Design review of a minibinder for an archaeal HEPN domain-containing protein

Target sequence: MAEIMDFEKCKREHFKKVEPDFDKIKSIIKVAEIRLKAIMQIQKDDETTSIIVEGYYEIIKELLVALLLKNSLKSDNHECLISYFKHNHKNYEYECMIIHQLKNIRNRINYEGILVKMPYLTANEPEFNHIINVLKDLIKVY

Starting minibinder: NEAVEEFLEKYGSASPNFKKRTESALKRFEEVKDEGEEVEEARANLLRALSEFMDYLISQGKMTEEKKEELMEKFKEALQ

Modelled complex:
């Protein structure tokens, strides 16, 4: 199983300092909520599962972007978003493992053309929603 | 923590994911004991994992809402 990228490597090579922008953070959260509502309206079957799984990944990825931005950081490297979360929020190592698996599956959908089947979504959807709630709580500015 | 481990022994086979999440949260809670604010977040995360696992068990017909409420009170007391 592939490992999440080393945090010190991410810090050296993949993080940039940026000014905090709390209006942008609020906008990212709002869009993530809209995306979640949209994917929950999609009929769940083996034909739509890959779209739903990609939707969950995009939501979680954007919330990780917002988490970094709250801490004056930016990264275009998806592995480093996860590495940041793991390093700075040690209560959530299990959640980071789930996110990393999801990223790898999304990459396989996009670059290998695999179709994700319902059992994966059924088993993991509670985890994705749990992670979304955790990230929203960590990002909350007020 | 004996209460959480007893629960996992009895119900853990029902969901590998919920079992792993609960075990991870328990391990972290035990590691950060007496470390201030981190222990409260670890405790809350463990209680959330247990509550959601029991919601799953209820959805599968393997537990009642009354049993969940009983166990949640037991866990809240045991994890103080």
């Amino acid at each position: 199983m592939a490992e999440i990228m080393d945090f010190e490597k991410c810090k050296r090579e993949h993080f940039k300092k940026v000014e905090p922008d709390f209006d942008k953070i609020k906008s990212i959260i709002k869009v993530a909520e809209i995306r979640l509502k949209a994917i929950m309206q999609i009929q769940k079957d083996d034909e739509t599962t890959s779209i739903i799984v990609e939707g969950y990944y995009e939501i979680i990825k954007e919330l990780l972007v917002a988490l970094l931005l709250k801490n004056s950081l930016k990264s275009d490297n998806h592995e480093c978003l996860i590495s940041y979360f793991k390093h700075n929020h040690k209560n959530y190592e299990y959640e980071c493992m789930i996110i990393h698996q999801l990223k790898n599956i999304r990459n396989r959908i996009n670059y290998e053309g695999i179709l994700v089947k319902m059992p994966y979504l059924t088993a993991n959807e509670p985890e994705f929603n749990h992670i979304i709630n955790v990230l929203k709580d960590l990002i909350k500015v007020y | 923590n004996e209460a959480v481990e007893e629960f996992l022994e009895k119900y853990g086979s029902a969901s590998p994911n919920f079992k792993k999440r609960t075990e991870s949260a328990l391990k972290r809670f035990e590691e950060v004991k007496d470390e201030g604010e981190e222990v409260e977040e670890a405790r809350a995360n463990l209680l959330r994992a247990l509550s959601e696992f029991m919601d799953y068990l209820i959805s599968q017909g393997k537990m009642t809402e009354e049993k969940k409420e009983e166990l949640m009170e037991k866990f809240k007391e045991a994890l103080q």

Every structure and outcome here comes from computer prediction, and none from a measurement of binding.

Mutant 1. The starting design, our first incumbent, receives three swaps: N to H at position 17, R to F at 21 and A to H at 42. Binder N17 hydrogen-bonds to target Y94, A123 and N124 and rests against E127. Binder R21 lies against target Y94, hydrogen-bonds to H130 and forms a salt bridge with E127, while binder A42 only grazes target N91. The predicted outcome for binding is a large decline. The mutant cannot be placed reliably on the target. Rings may fit poorly into this polar network, though no single swap can be blamed.

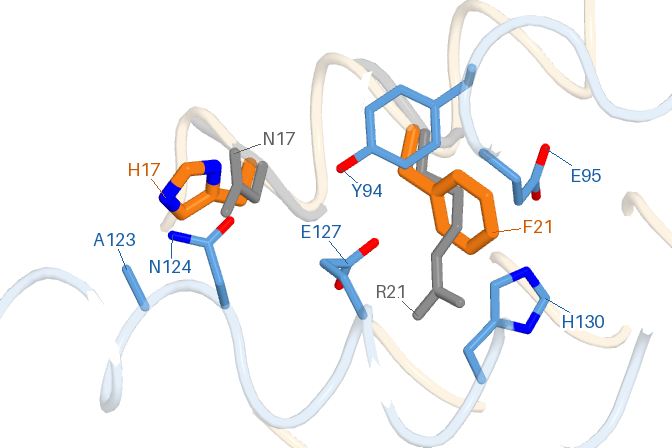
N to H at 17 and R to F at 21, overlaid on the incumbent's pose near target Y94, N124, E127 and H130, with old side chains gray, new ones orange and target residues blue. Each close-up shows one of several predicted models, with close polar atoms joined by dashes; the text follows the consensus of the predictions, so the two can differ.

Mutant 2. The same binder residues, with the same contacts, change differently: N to I at position 17, R to I at 21 and A to Q at 42. Binding-wise, the variant is predicted to be severely impaired, and its placement is again uncertain. Isoleucine's side chain offers neither hydrogen bonds nor charge, so lost polar contacts are a plausible cause shared with mutant 1.

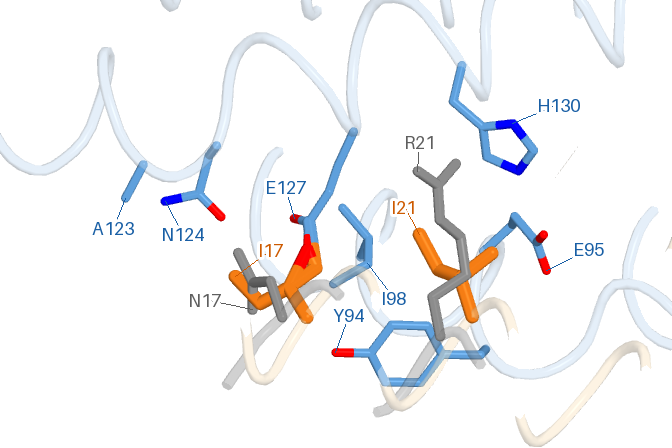
N to I at 17 and R to I at 21, near target Y94, N124, E127 and H130.

Mutant 3. The swap is F to Q at position 18, where the binder's ring sits against target P126. My guess from the prediction is that this leaves binding about unchanged. Q18 hydrogen-bonds to target E127, while binder R21 moves its salt bridge from E127 to E95 and loses its hydrogen bond to H130. Binder N45 gains contact with target N91, and binder E41 loses its hydrogen bond to target Y92. Gains and losses seem to cancel, and the incumbent stays.

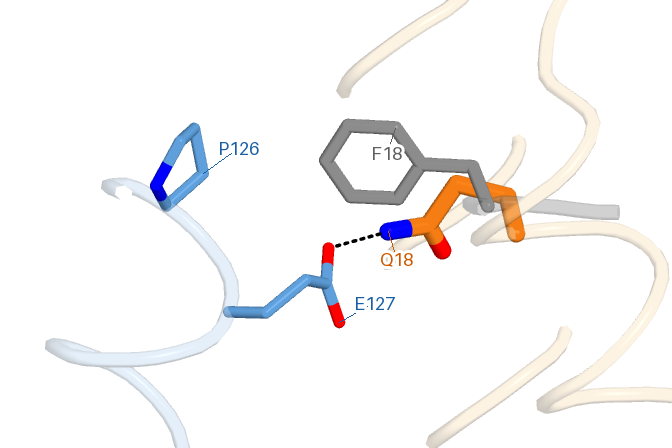
F to Q at 18, beside target P126 and E127.

Mutant 4. One change is made: R to V at position 28. Binder R28 lies along target loop residues K90 and N91 and hydrogen-bonds to N91. The computed outcome for binding is a steep decline, with no dependable binding mode. This swap stands alone, so position 28 clearly matters to the prediction. Valine is probably too short to reach the loop, and its side chain cannot hydrogen-bond.

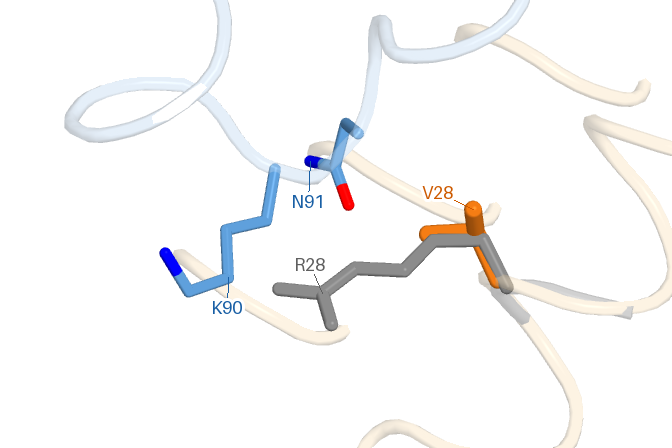
R to V at 28, overlaid on the incumbent's pose beside target K90 and N91.

Mutant 5. This combines N to Y at position 17, R to M at 21 and N to W at 45. Binder N17 and R21 hold the polar network around target E127, and binder N45 touches target Y92 and hydrogen-bonds to the backbone of N91. Binding-wise, the variant is modelled as impaired. The binder takes a different pose, with Y17 on target M40, M21 on E125 and P126, and W45 on E127 and H130. This new packing apparently fails to repay the lost polar bonds.

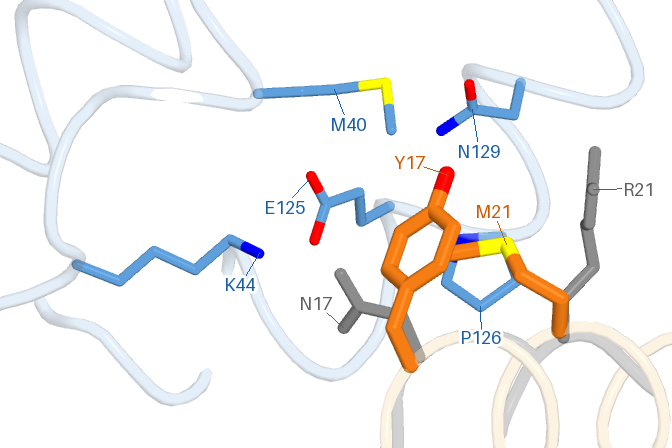
R to M at 21 and N to Y at 17, with the old binder overlaid on the new pose, near target M40, E125 and P126.

Mutant 6. The swap is K to M at position 20, where the binder's lysine leans on target Y94. Going by the prediction, my guess is that it strengthens binding. M20 keeps the Y94 contact and also reaches target M97. A flexible, uncharged side chain likely suits this hydrophobic patch better than one ending in a charge. This mutant becomes the incumbent, and M20 carries forward.

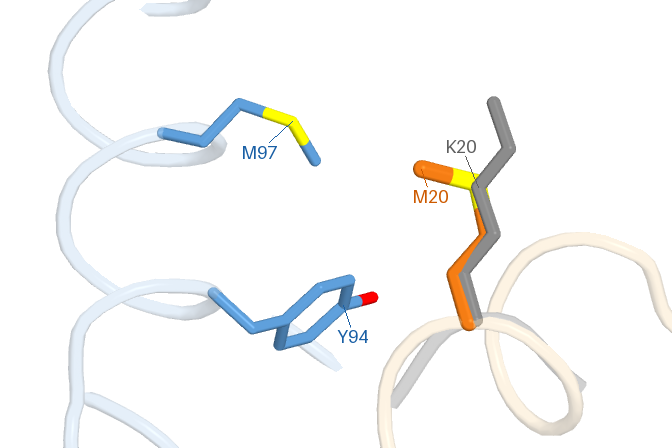
K to M at 20, beside target Y94 and M97.

Mutant 7. Three changes are made: R to Q at position 21, E to R at 41 and R to M at 48. Binder R21 engages target Y94, E127 and H130, binder E41 touches target N91 and hydrogen-bonds to Y92, and binder R48 brushes target Y92, V134 and D137. The expected outcome for binding is a large decline. No trustworthy pose emerges. Glutamine is polar but cannot form R21's salt bridge, which may matter, although the other swaps could also be responsible.

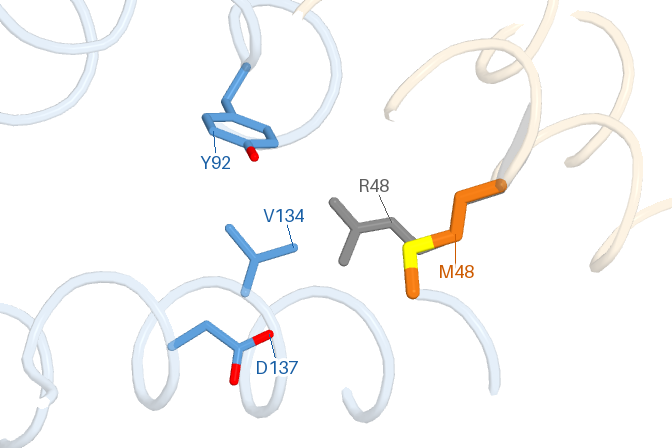
R to M at 48, overlaid on the incumbent's pose near target Y92, V134 and D137.

Mutant 8. The swaps are F to Q at position 18, M to E at 72 and E to Q at 73. Binder F18 touches target P126, while the other two, in the binder's fourth helix, have no lasting target contact. Binding-wise, the variant is predicted to be badly impaired, with no settled position on the target. Q18 was tolerated in mutant 3, so suspicion falls on the distant swaps. A charge in place of M72 might disturb the binder's fold, but the contacts cannot confirm that.

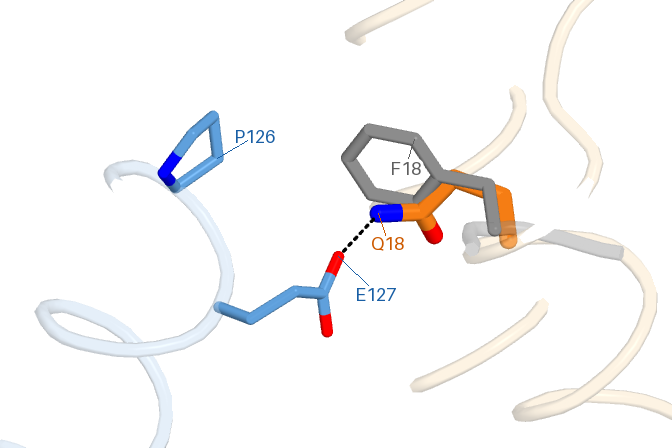
F to Q at 18, near target P126 and E127.

Mutant 9. This has F to L at position 18, R to K at 28 and N to L at 45. Binder F18 touches target P126, while binder R28 and N45 both hydrogen-bond to target N91. My guess from the modelling is that the combination greatly weakens binding. L18 only skims target E127, and L45 touches Y92 without the bond to N91. K28 still meets N91, hydrogen-bonds to the K90 backbone and pairs with E93, and binder R48 gains a salt bridge with target D137. Losing the hydrogen bonds to N91 may outweigh these gains, though the swaps cannot be separated.

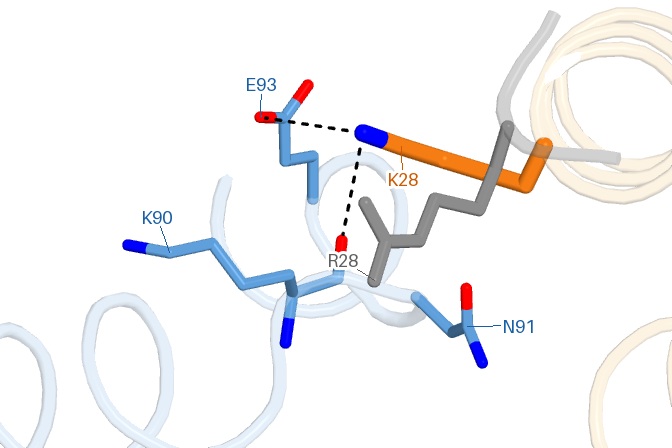
R to K at 28, beside target K90, N91 and E93.

Mutant 10. One change is made: E to A at position 9, in the binder's first helix and without steady target contact. The predicted outcome for binding is essentially no change. A9 also stays clear of the target, and the incumbent stands.

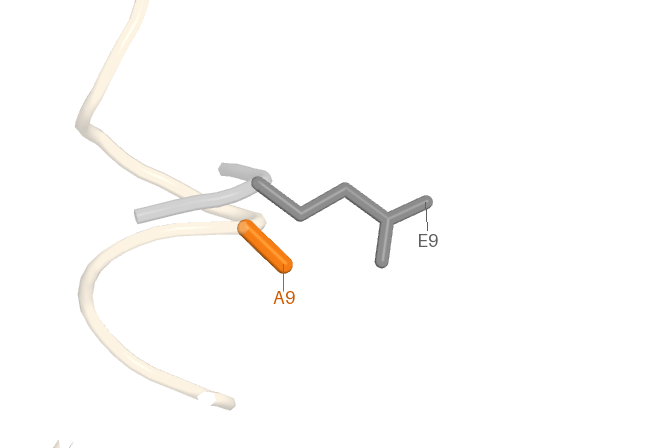
E to A at 9, with no target residue close enough to draw.

Mutant 11. The swaps are S to A at position 59 and E to P at 65, neither binder residue being in regular contact with the target. Binding-wise, the variant is computed to be about unchanged. Both new residues remain outside the interface, which probably explains the tolerance, and neither is kept.

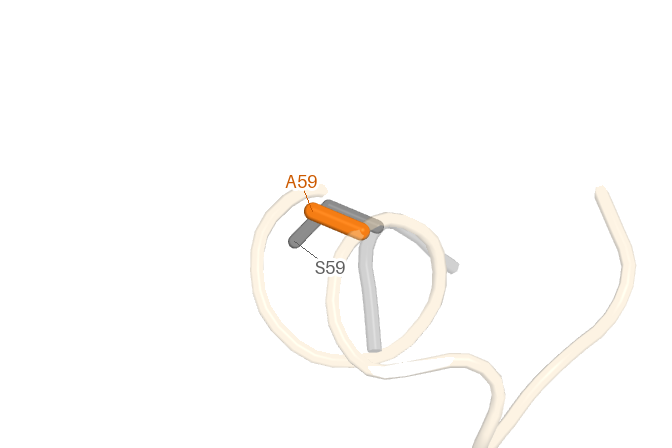
S to A at 59, with no target residue nearby.

Mutant 12. This combines N to H at position 17, F to K at 18 and E to R at 41. Binder N17 bonds to target Y94, A123 and N124, binder F18 touches target P126, and binder E41 meets target N91 and Y92. My guess, following the prediction, is that binding weakens sharply. The model finds no reliable arrangement. H17 and R41 have each appeared in another poorly rated mutant, and either could contribute, as could K18.

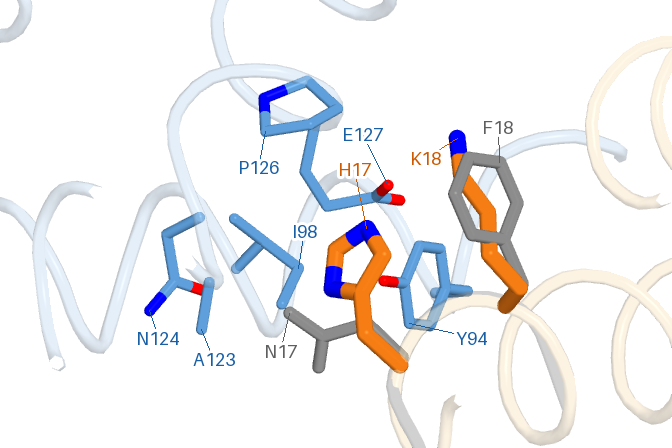
N to H at 17 and F to K at 18, overlaid on the incumbent's pose near target Y94, N124, P126 and E127.

Mutant 13. One change is made: K to R at position 76, a binder residue with no consistent target contact. The modelled outcome for binding is little or no change. R76 preserves the charge and likewise stays off the target, and the incumbent remains.

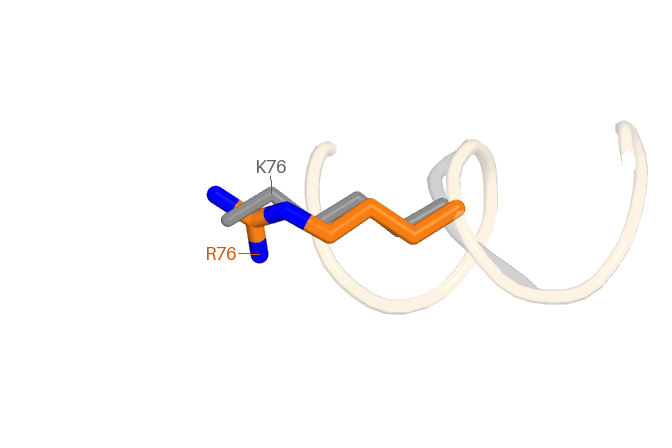
K to R at 76, with no target residue in drawing range.

Mutant 14. The swaps are N to V at position 17, F to Y at 18 and N to T at 45. The binder's two asparagines hydrogen-bond around target N124 and N91 respectively, and binder F18 rests on target P126. Binding-wise, the variant is expected to be heavily impaired, and its pose is unresolved. Valine and threonine lack asparagine's amide and branch close to the backbone, so they probably cannot reproduce its bonds.

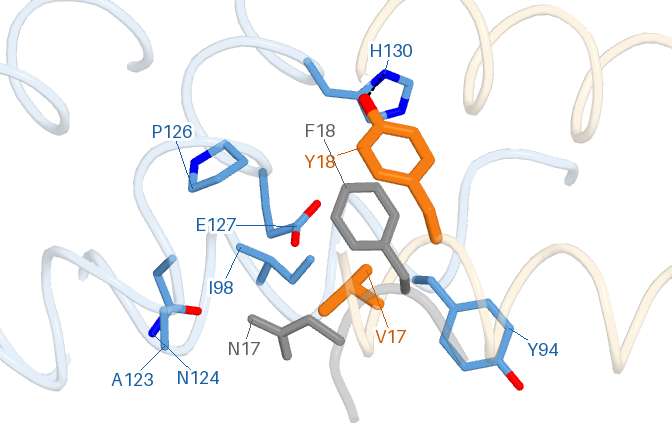
N to V at 17 and F to Y at 18, near target Y94, N124, P126 and E127.

Mutant 15. This pairs E to G at position 41 with E to D at 52. Binder E41 touches target N91 and hydrogen-bonds to Y92, while binder E52 grazes target H130. My guess from the computation is that the pair strengthens binding. G41 just brushes N91, D52 still grazes H130, and binder R21 switches its salt bridge from target E127 to E95. Smaller residues may let the binder settle more comfortably, but the contacts do not clearly explain the gain. Both swaps join M20 in the new incumbent.

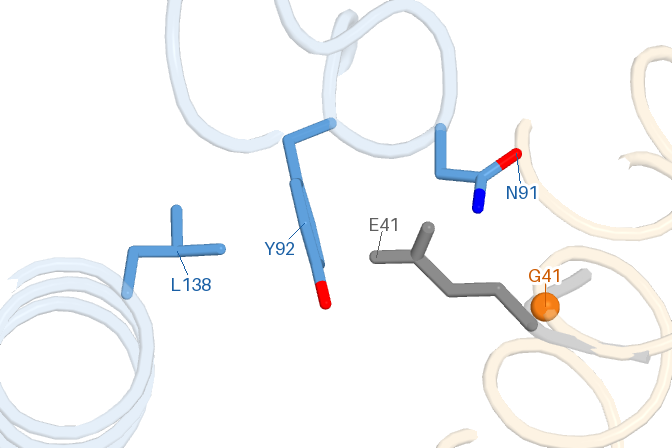
E to G at 41, near target N91, Y92 and L138.

Mutant 16. Three changes are made: E to R at position 2, F to Q at 18 and K to R at 27. In the incumbent, binder F18 only skims target E127, and the other two make no steady target contact. The predicted outcome for binding is an improvement. Q18 hydrogen-bonds to E127, while R2 and R27 stay off the interface. Binder N45 gains contact with target N91, but binder N17 and R21 lose their hydrogen bonds to target Y94 and H130 respectively. Q18 may help now that R21 has left E127, though it was neutral alone and cannot take sole credit. All three swaps are kept.

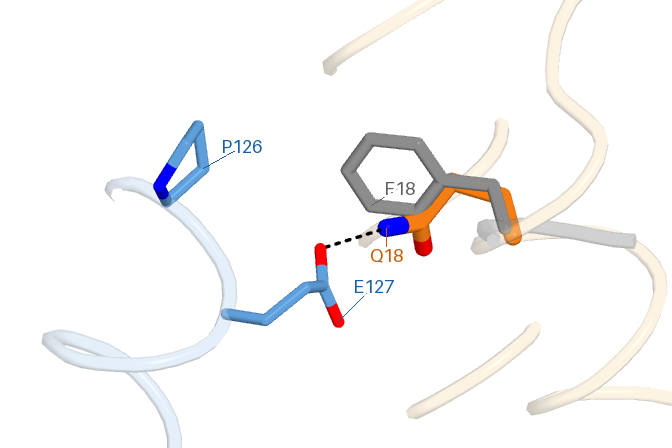
F to Q at 18, shown with target P126 and E127.

Mutant 16 is the best design overall, with a confidently modelled interface and far better predicted binding than the start. It carries R2, Q18, M20, R27, G41 and D52.

Final sequence: NRAVEEFLEKYGSASPNQKMRTESALRRFEEVKDEGEEVEGARANLLRALSDFMDYLISQGKMTEEKKEELMEKFKEALQ

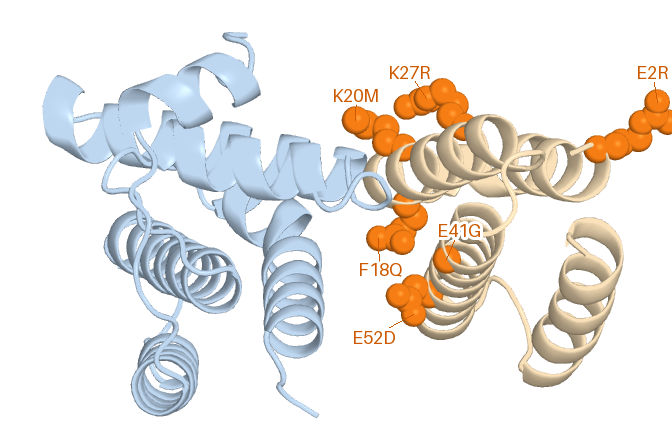
The final complex, with the target pale blue, the binder pale orange and side chains that differ from the start as orange spheres.

The predictions favor a mostly polar interface with one hydrophobic patch. On the binder's second helix, they favor a small amide at 17 for target N124 and the A123 backbone, methionine at 20 for target Y94 and M97, and arginine at 21 to lie against target Y94 and H130 while pairing with E95. Glutamine at 18 can bond to target E127. The target's loop at K90 and N91 appears to want hydrogen-bonding partners, supplied by the binder's long R28 and compact N45. Small residues at binder positions 41 and 52 are favored as a pair.

The predictions argue against valine at 28, and against replacing N17, R21 or N45, particularly with hydrophobic or bulky residues. Those three were only ever changed alongside other swaps, so their individual importance is inferred. The same caution applies to avoiding arginine at 41 and glutamate at 72.